Designing a minibinder against an integrase DNA-binding domain

The chemical problem at this site is that exposed hydrophobic side chains lie among charged ones, across strands, loops and helices. A binder has to cover the greasy parts without leaving the neighbouring charges stranded. The target is an integrase DNA-binding domain-containing protein from Pseudomonadota, possibly just one domain of it, and the binder is a helical miniprotein of 70 residues. All the structures and changes in binding here are computed, not measured.

Target sequence: MALTDIKVRTTKSTDKPFKLTDGQGMHLLINPNGSKYWRLQYRFEGKQKVLALGVYPIVSLGEARRKRDEAKKLVSDGIDPSEKKKVDKIEQSEALTFEAVARDWW

Starting design: SEEINRKFKRLMENDPEAFRVMLRLMRRVLNGEELEEEEREVLIDFLRFLRRNPRIRRRFMRELERVMAQ

Folding the sequences together gives this model.
């Protein structure tokens, strides 16, 4: 059964991580600390893989669905969305620098 | 970019849950915790946003100091 905005917003964490399924391989992972992560399970070249789609509510349910659809399109085109994301991230070599900047600002 | 900046501005001004999520992420980083890939990505974008938005940055840092002192 597909998720609703209300379900996503109101579901509380428990002592163990658990998932709420939205469909087409996407779920919301709810961790004990209250964090809610969008994740997509998919198959690529015979292997099961998982793609991180974002953090609720920074990434809304609608945005997560759009990211899922984009990733599934890449899979259908023979492109592994996890590998494409890693390549794009290498081009953002500044990531570690910004974490250091956050610590300096404090 | 500009779309991400507009999104964060709207969220920080209008969505208390989003504001709390960003506070929690910063607190975890400052406490030495490793972040998940999703969390690191969103925090990097947020820090870039704060650099360009000093009024929101000052408000955020004040609240961060408050929660870190508890």
């Amino acid at each position: 059964m597909a998720l609703t905005d209300i379900k996503v917003r109101t579901t509380k964490s428990t002592d163990k991580p658990f998932k709420l399924t939205d469909g087409q391989g996407m779920h919301l992972l709810i961790n004990p600390n209250g964090s809610k992560y969008w994740r997509l399970q998919y198959r690529f070249e015979g292997k099961q893989k998982v793609l991180a789609l974002g953090v609720y509510p920074i990434v809304s349910l609608g945005e997560a669905r759009r990211k899922r659809d984009e990733a599934k399109k890449l899979v259908s085109d023979g492109i592994d969305p996890s590998e494409k994301k890693k390549v794009d991230k290498i081009e953002q070599s500044e990531a570690l620098t910004f974490e250091a900047v956050a610590r300096d600002w404090w | 970019s500009e779309e991400i900046n507009r999104k964060f501005k709207r969220l920080m001004e209008n969505d208390p849950e989003a504001f709390r999520v960003m506070l929690r992420l910063m607190r975890r980083v400052l406490n030495g915790e490793e972040l998940e890939e999703e969390e690191r990505e969103v925090l990097i974008d947020f820090l870039r946003f704060l650099r360009r938005n000093p009024r929101i940055r000052r408000r955020f840092m004040r609240e961060l100091e408050r929660v870190m002192a508890q």

In the starting model, the binder's first two helices gather around target P57 and I58. The beginning of helix 3 meets the strands carrying target Y37 and R39, while parts of helices 2, 3 and 4 cover target F98, W105 and W106. Each variant is made from the best design so far and compared with it.

Where V29F is made, in helix 2, the binder's predicted affinity climbs. The valine's contribution is a backbone hydrogen bond to target R103, whereas the phenylalanine lies against target F98. Binder L47 also picks up target V101. The larger ring probably reaches hydrophobic surface that valine is too short to cover, and the swap is carried forward.

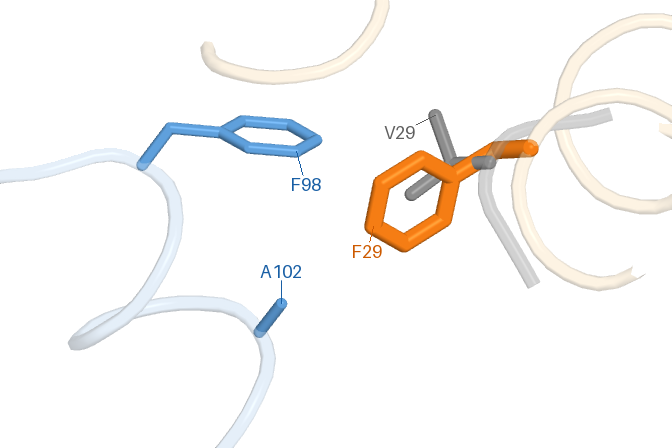
V29F beside target F98 and A102, with the old side chain in gray, the new one in orange and target residues in blue. The close-ups each come from a single predicted structure, whose polar contacts are dashed; the description keeps to bonds found in a majority of the models.

A note on M61K, in helix 4: predicted binding stays put. Methionine rests on target W105 and W106. Lysine gives up W106 but stays against W105 and hydrogen-bonds to its backbone. That looks like an even trade of packing for a polar contact, and the binder keeps M61.

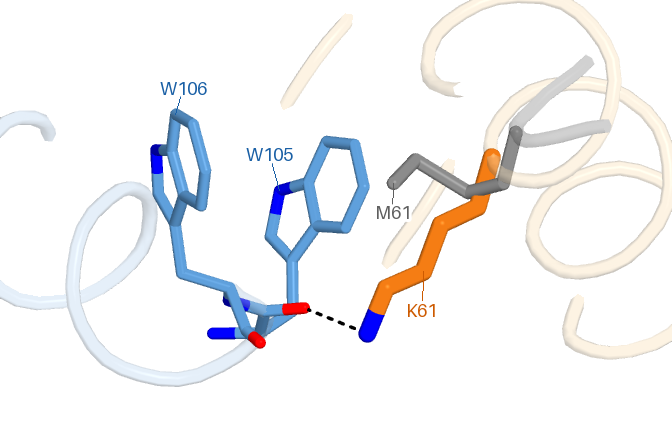
M61K with target W105 and W106.

With R51K, in helix 3, the modelled binder appears to hold the target just as tightly. Arginine forms a salt bridge with target D104 and leans on W105, while lysine finds no lasting partner. Those contacts may be worth little, as is common where water competes for a charge pair. The arginine stays.

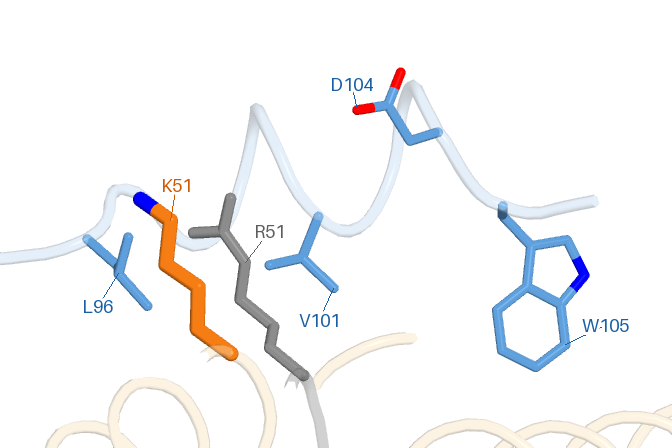
R51K near target V101, D104 and W105.

My read on K7R, E37W and E38Y together is a probable large loss in predicted affinity. In helix 1, binder K7 touches target I58, hydrogen-bonds to its backbone and pairs with E63. In helix 3, binder E37 pairs with target K85 and K89, and binder E38 with target R39. The variant cannot be placed reliably on the target, so I have no new contacts to inspect. Trading paired acids for bulky rings could be costly, but no single swap can be blamed, and none is kept.

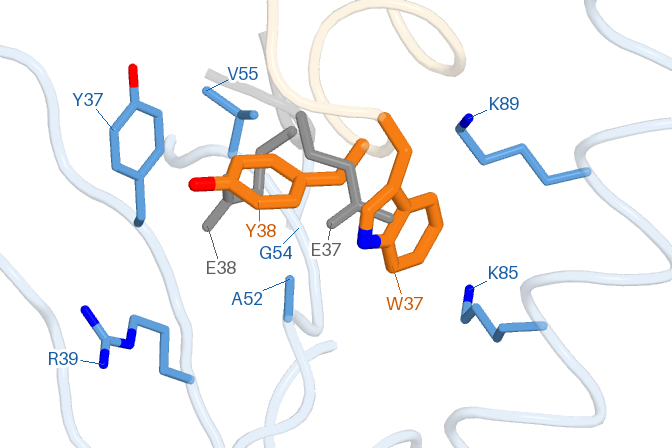
E38Y and E37W among target Y37, R39, K85 and K89.

Where E39D is made, in helix 3, computed affinity climbs sharply. Both acids sit against target Y37 and hydrogen-bond to it, so the local contacts do not explain the gain. The differences are elsewhere: binder R28 gains a hydrogen bond to target S35, binder E37 reaches target A52, and binder V42 reaches target V55. I suspect that an acid shorter by one methylene lets the helix settle closer to the strands. D39 joins F29 in the best design so far.

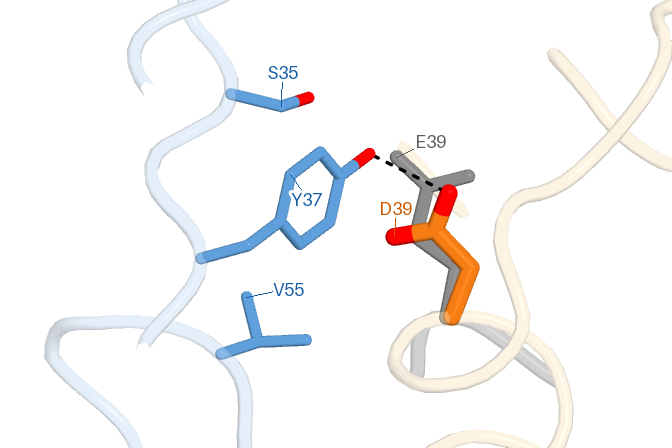
E39D with target S35, Y37 and V55.

A note on E38M, next door: predicted binding goes down. Methionine covers target Y37, A52 and G54 as glutamate does, but cannot form the salt bridge to R39. Binder E36 also loses its pairing with target R39, and binder E37 lets go of target A52 and K85. New contacts around target F98, D104 and W105 apparently do not compensate. A wholly nonpolar side chain may suit this charged neighbourhood poorly, and the swap is dropped.

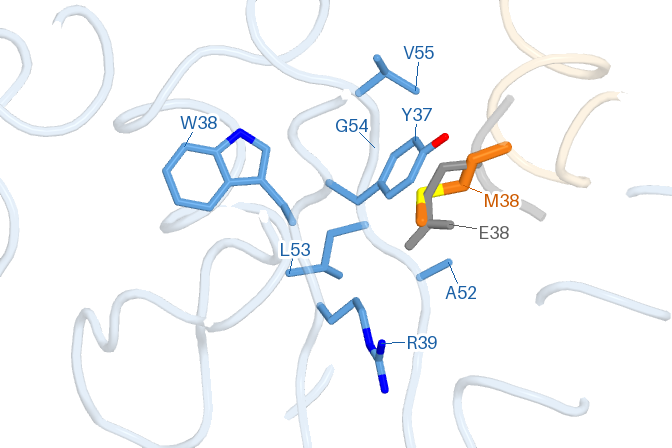
E38M against target Y37, R39, A52 and G54.

With F8Y, in helix 1, the binder is predicted to bind about as tightly as before. Either ring rests on target I58, and the added hydroxyl finds no partner on the target. The ring seems to be what this contact uses, and the binder retains F8.

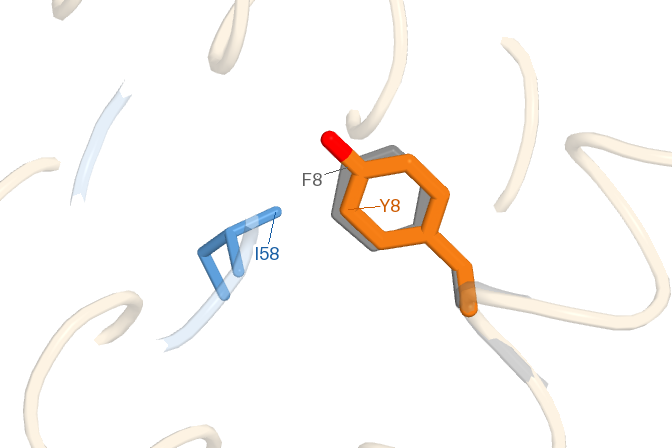
F8Y beside target I58.

I read F8A, R24L and L64Y, made together, as probably a large loss in computed affinity. Binder F8 covers target I58, while R24 in helix 2 and L64 in helix 4 have no stable contact with the target at this stage. No dependable arrangement of the complex emerges for the variant. Taking the ring away from target I58 is a plausible cause, though the other swaps could disturb the binder's own fold. All three are discarded.

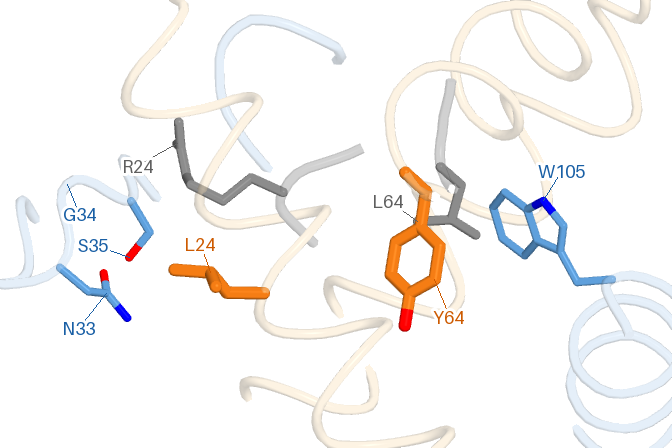
L64Y and R24L with target N33, G34, S35 and W105.

Where L64N is made, predicted affinity is preserved. This leucine lies on target W106 in the starting model but has no persistent contact in the best design so far. Asparagine only grazes that tryptophan, and binder M26 gains a contact with target W105. The position looks peripheral, and leucine stays.

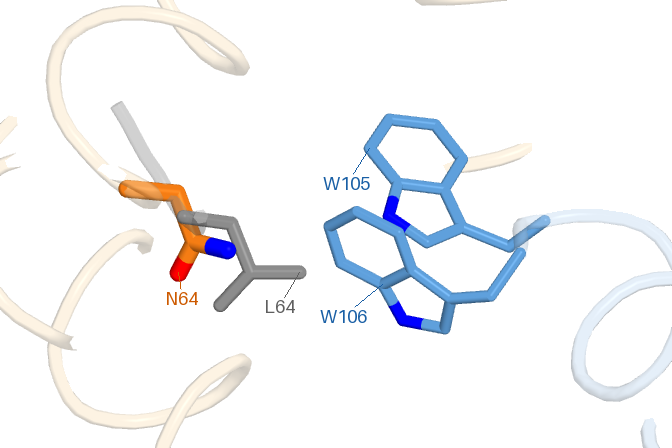
L64N near target W105 and W106.

A note on the combination R24Q, L25I and E38Y: computed binding goes up. Binder positions 24 and 25, in helix 2, make no sustained contact with the target before or after. Tyrosine at 38 gives up the salt bridge to target R39 and lies against that arginine instead, while still covering Y37, A52 and G54. Binder R40 gains target F98 and binder L50 gains target W105, although binder R28, E36 and E37 lose their links to target S35, R39 and A52, respectively. An aromatic ring is a good partner for arginine, but the helix 2 swaps could act indirectly, so the credit belongs to the set. Evidently E38Y is tolerable in this company, despite its part in the earlier loss. All three swaps are carried forward.

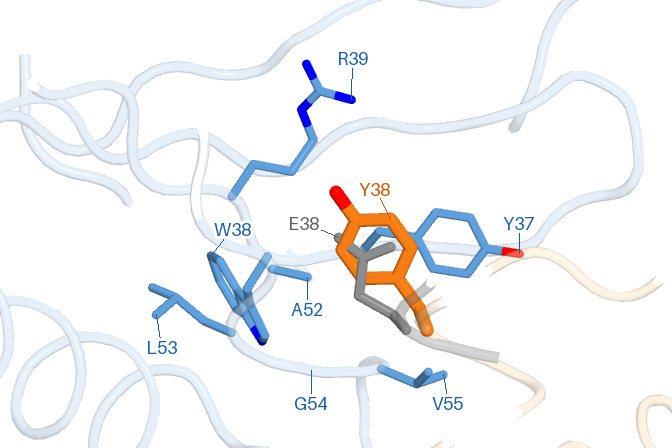
E38Y with target Y37, R39, A52 and G54.

With A18F, Y38M and D39G, the binder is expected to bind far less tightly. Beforehand, binder A18 in helix 2 just brushes target P57 and I58, binder Y38 covers the strands, and binder D39 hydrogen-bonds to target Y37. Afterwards, the binder's placement is too uncertain to interpret. Phenylalanine could crowd the target loop, methionine has no polar tip, and glycine removes the hydrogen-bonding side chain and tends to loosen a helix. These effects cannot be separated here, and the variant is set aside.

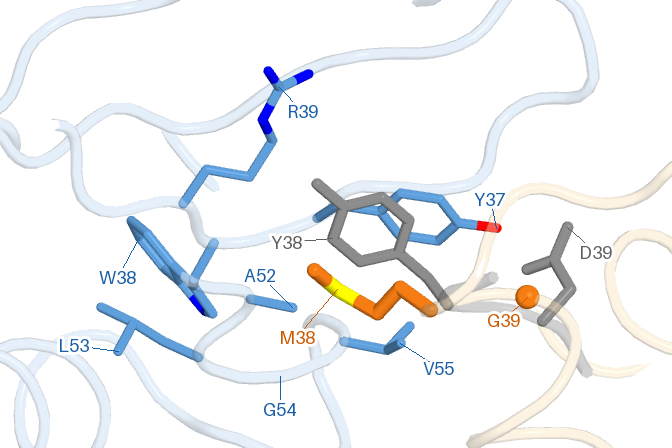
Y38M and D39G near target Y37, R39, A52 and G54.

My read on Y38E, R40T and M61K is that they probably make no real difference to predicted affinity. Glutamate restores the salt bridge to target R39, and binder R28, E36 and E37 recover their strand contacts. Against that, threonine loses the contact with target F98 and the salt bridge to target E99 that binder R40 makes from helix 3. Lysine at 61 only skims target W105 and W106, where methionine sits on W106, and binder L47 loses target W105. Gains on one patch may cancel losses on the other. The best design so far is unchanged.

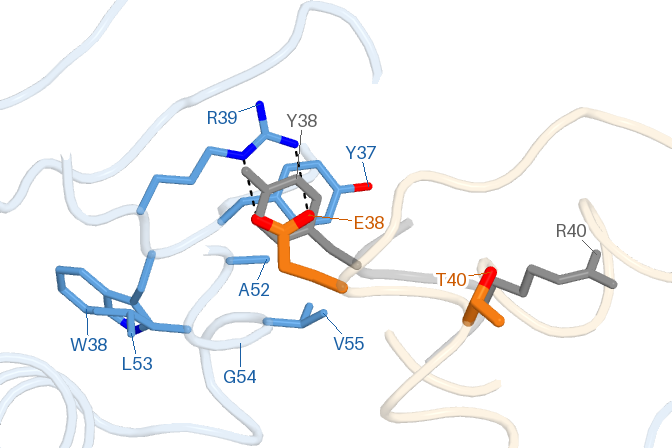
Y38E and R40T, shown with target Y37, R39, A52 and G54.

Where A18M alone is made, modelled affinity falls steeply. Alanine is just within reach of target P57 and I58, and with methionine there is no trustworthy model of the complex. I infer that the light contact marks a tight space, where a longer side chain would collide with the target loop or the binder's own helices. That would also fit the earlier variant containing A18F. Alanine stays.

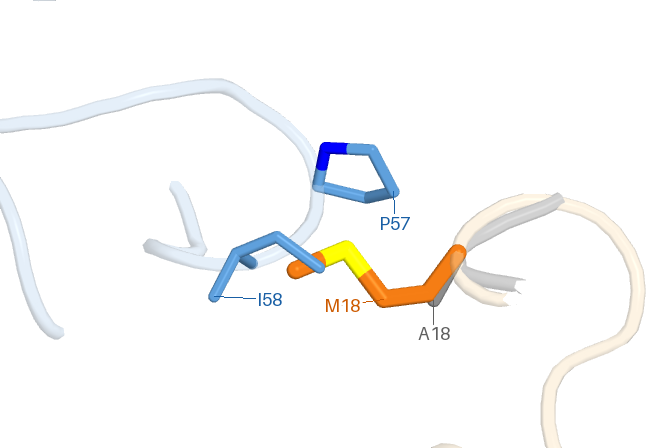
A18M laid onto the earlier design's pose, beside target P57 and I58.

A note on E41W, in helix 3: predicted binding goes down. Glutamate forms salt bridges with target K85 and K89 and also lies along K89. Tryptophan keeps only the packing against K89. These lysines seem to need a countercharge more than a large ring, so the binder keeps E41.

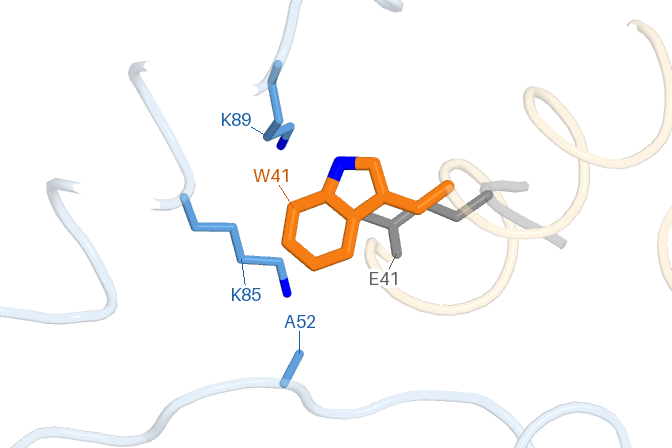
E41W with target A52, K85 and K89.

With Y38F, the modelled binder appears to hold the target less tightly. Both rings touch target Y37, R39, A52 and G54, so the contacts do not account for the loss. The only chemical difference is the hydroxyl. Since methionine also does worse than glutamate here, my inference is that this position prefers a polar end, perhaps for contact with water near target R39. Tyrosine is retained.

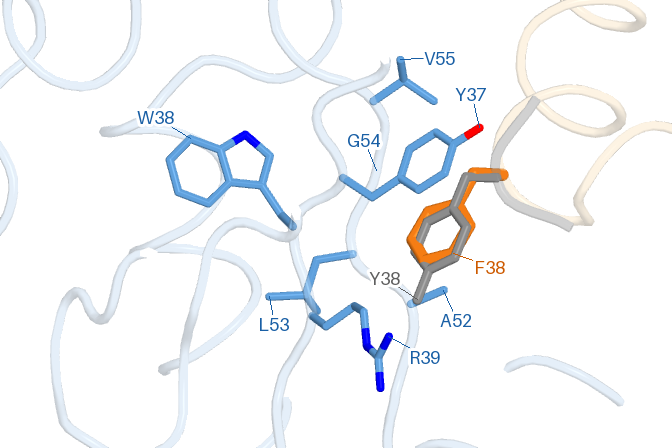
Y38F against target Y37, R39, A52 and G54.

I read D39N as probably a loss in computed affinity. Asparagine is about the size of aspartate and keeps both the hydrogen bond and the packing with target Y37, so again the contacts offer no explanation. A carboxylate may accept a stronger hydrogen bond, and a negative charge near the start of a helix can stabilize it. Taken with the glutamate result, this suggests that both charge and length matter. Aspartate stays.

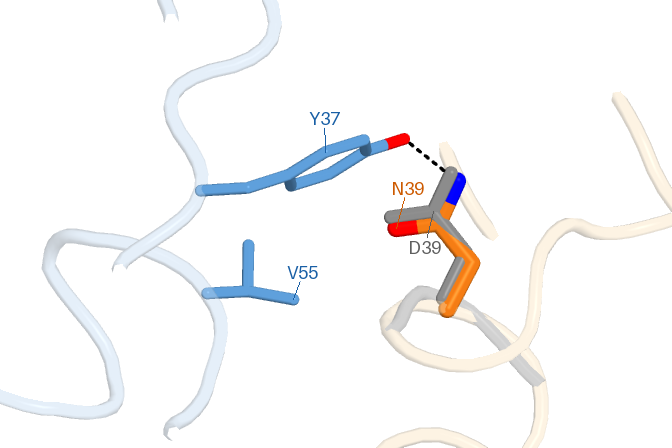
D39N beside target Y37 and V55.

The best design overall carries R24Q, L25I, V29F, E38Y and E39D. It is predicted to bind far better than the starting design, and its interface is modelled with confidence.

Final design: SEEINRKFKRLMENDPEAFRVMLQIMRRFLNGEELEEYDREVLIDFLRFLRRNPRIRRRFMRELERVMAQ

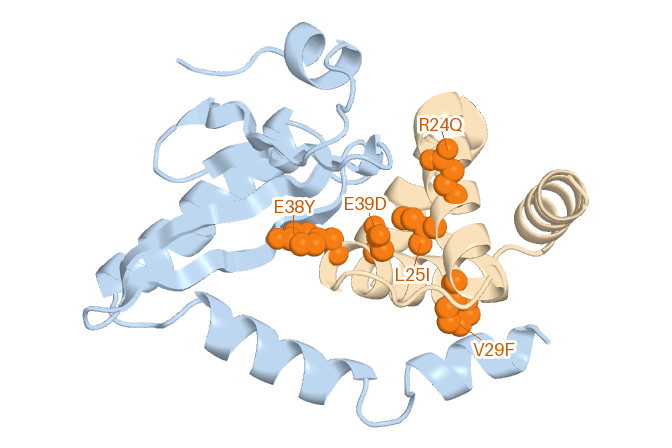
The whole final complex, with the target in pale blue, the binder in pale orange and the side chains that differ from the start as orange spheres.

The predictions favor a binder that matches each patch of this target on its own terms. Around target P57 and I58, they favor hydrophobic cover from binder F8, L11, V21 and M22, with binder K7 paired to target E63 and a small residue at 18. Tyrosine serves about as well as phenylalanine at 8. Over the target's stretch from F98 to W106, they favor an aromatic ring at binder position 29, alongside the nonpolar side chains of binder L30, L43, I44, L47 and L50. Binder positions 51, 61 and 64 tolerate the polar swaps tried, without gaining from them.

The beginning of helix 3 is more particular. There the predictions favor a short acid at 39 for target Y37, a polar-ended tyrosine or glutamate at 38 for target R39, and an acid at 41 for target K85 and K89, with binder E37 also pairing with K85. They argue against bulk at 18, a wholly nonpolar side chain at 38, a neutral amide or longer acid at 39, and trading the charge at 41 for a large ring.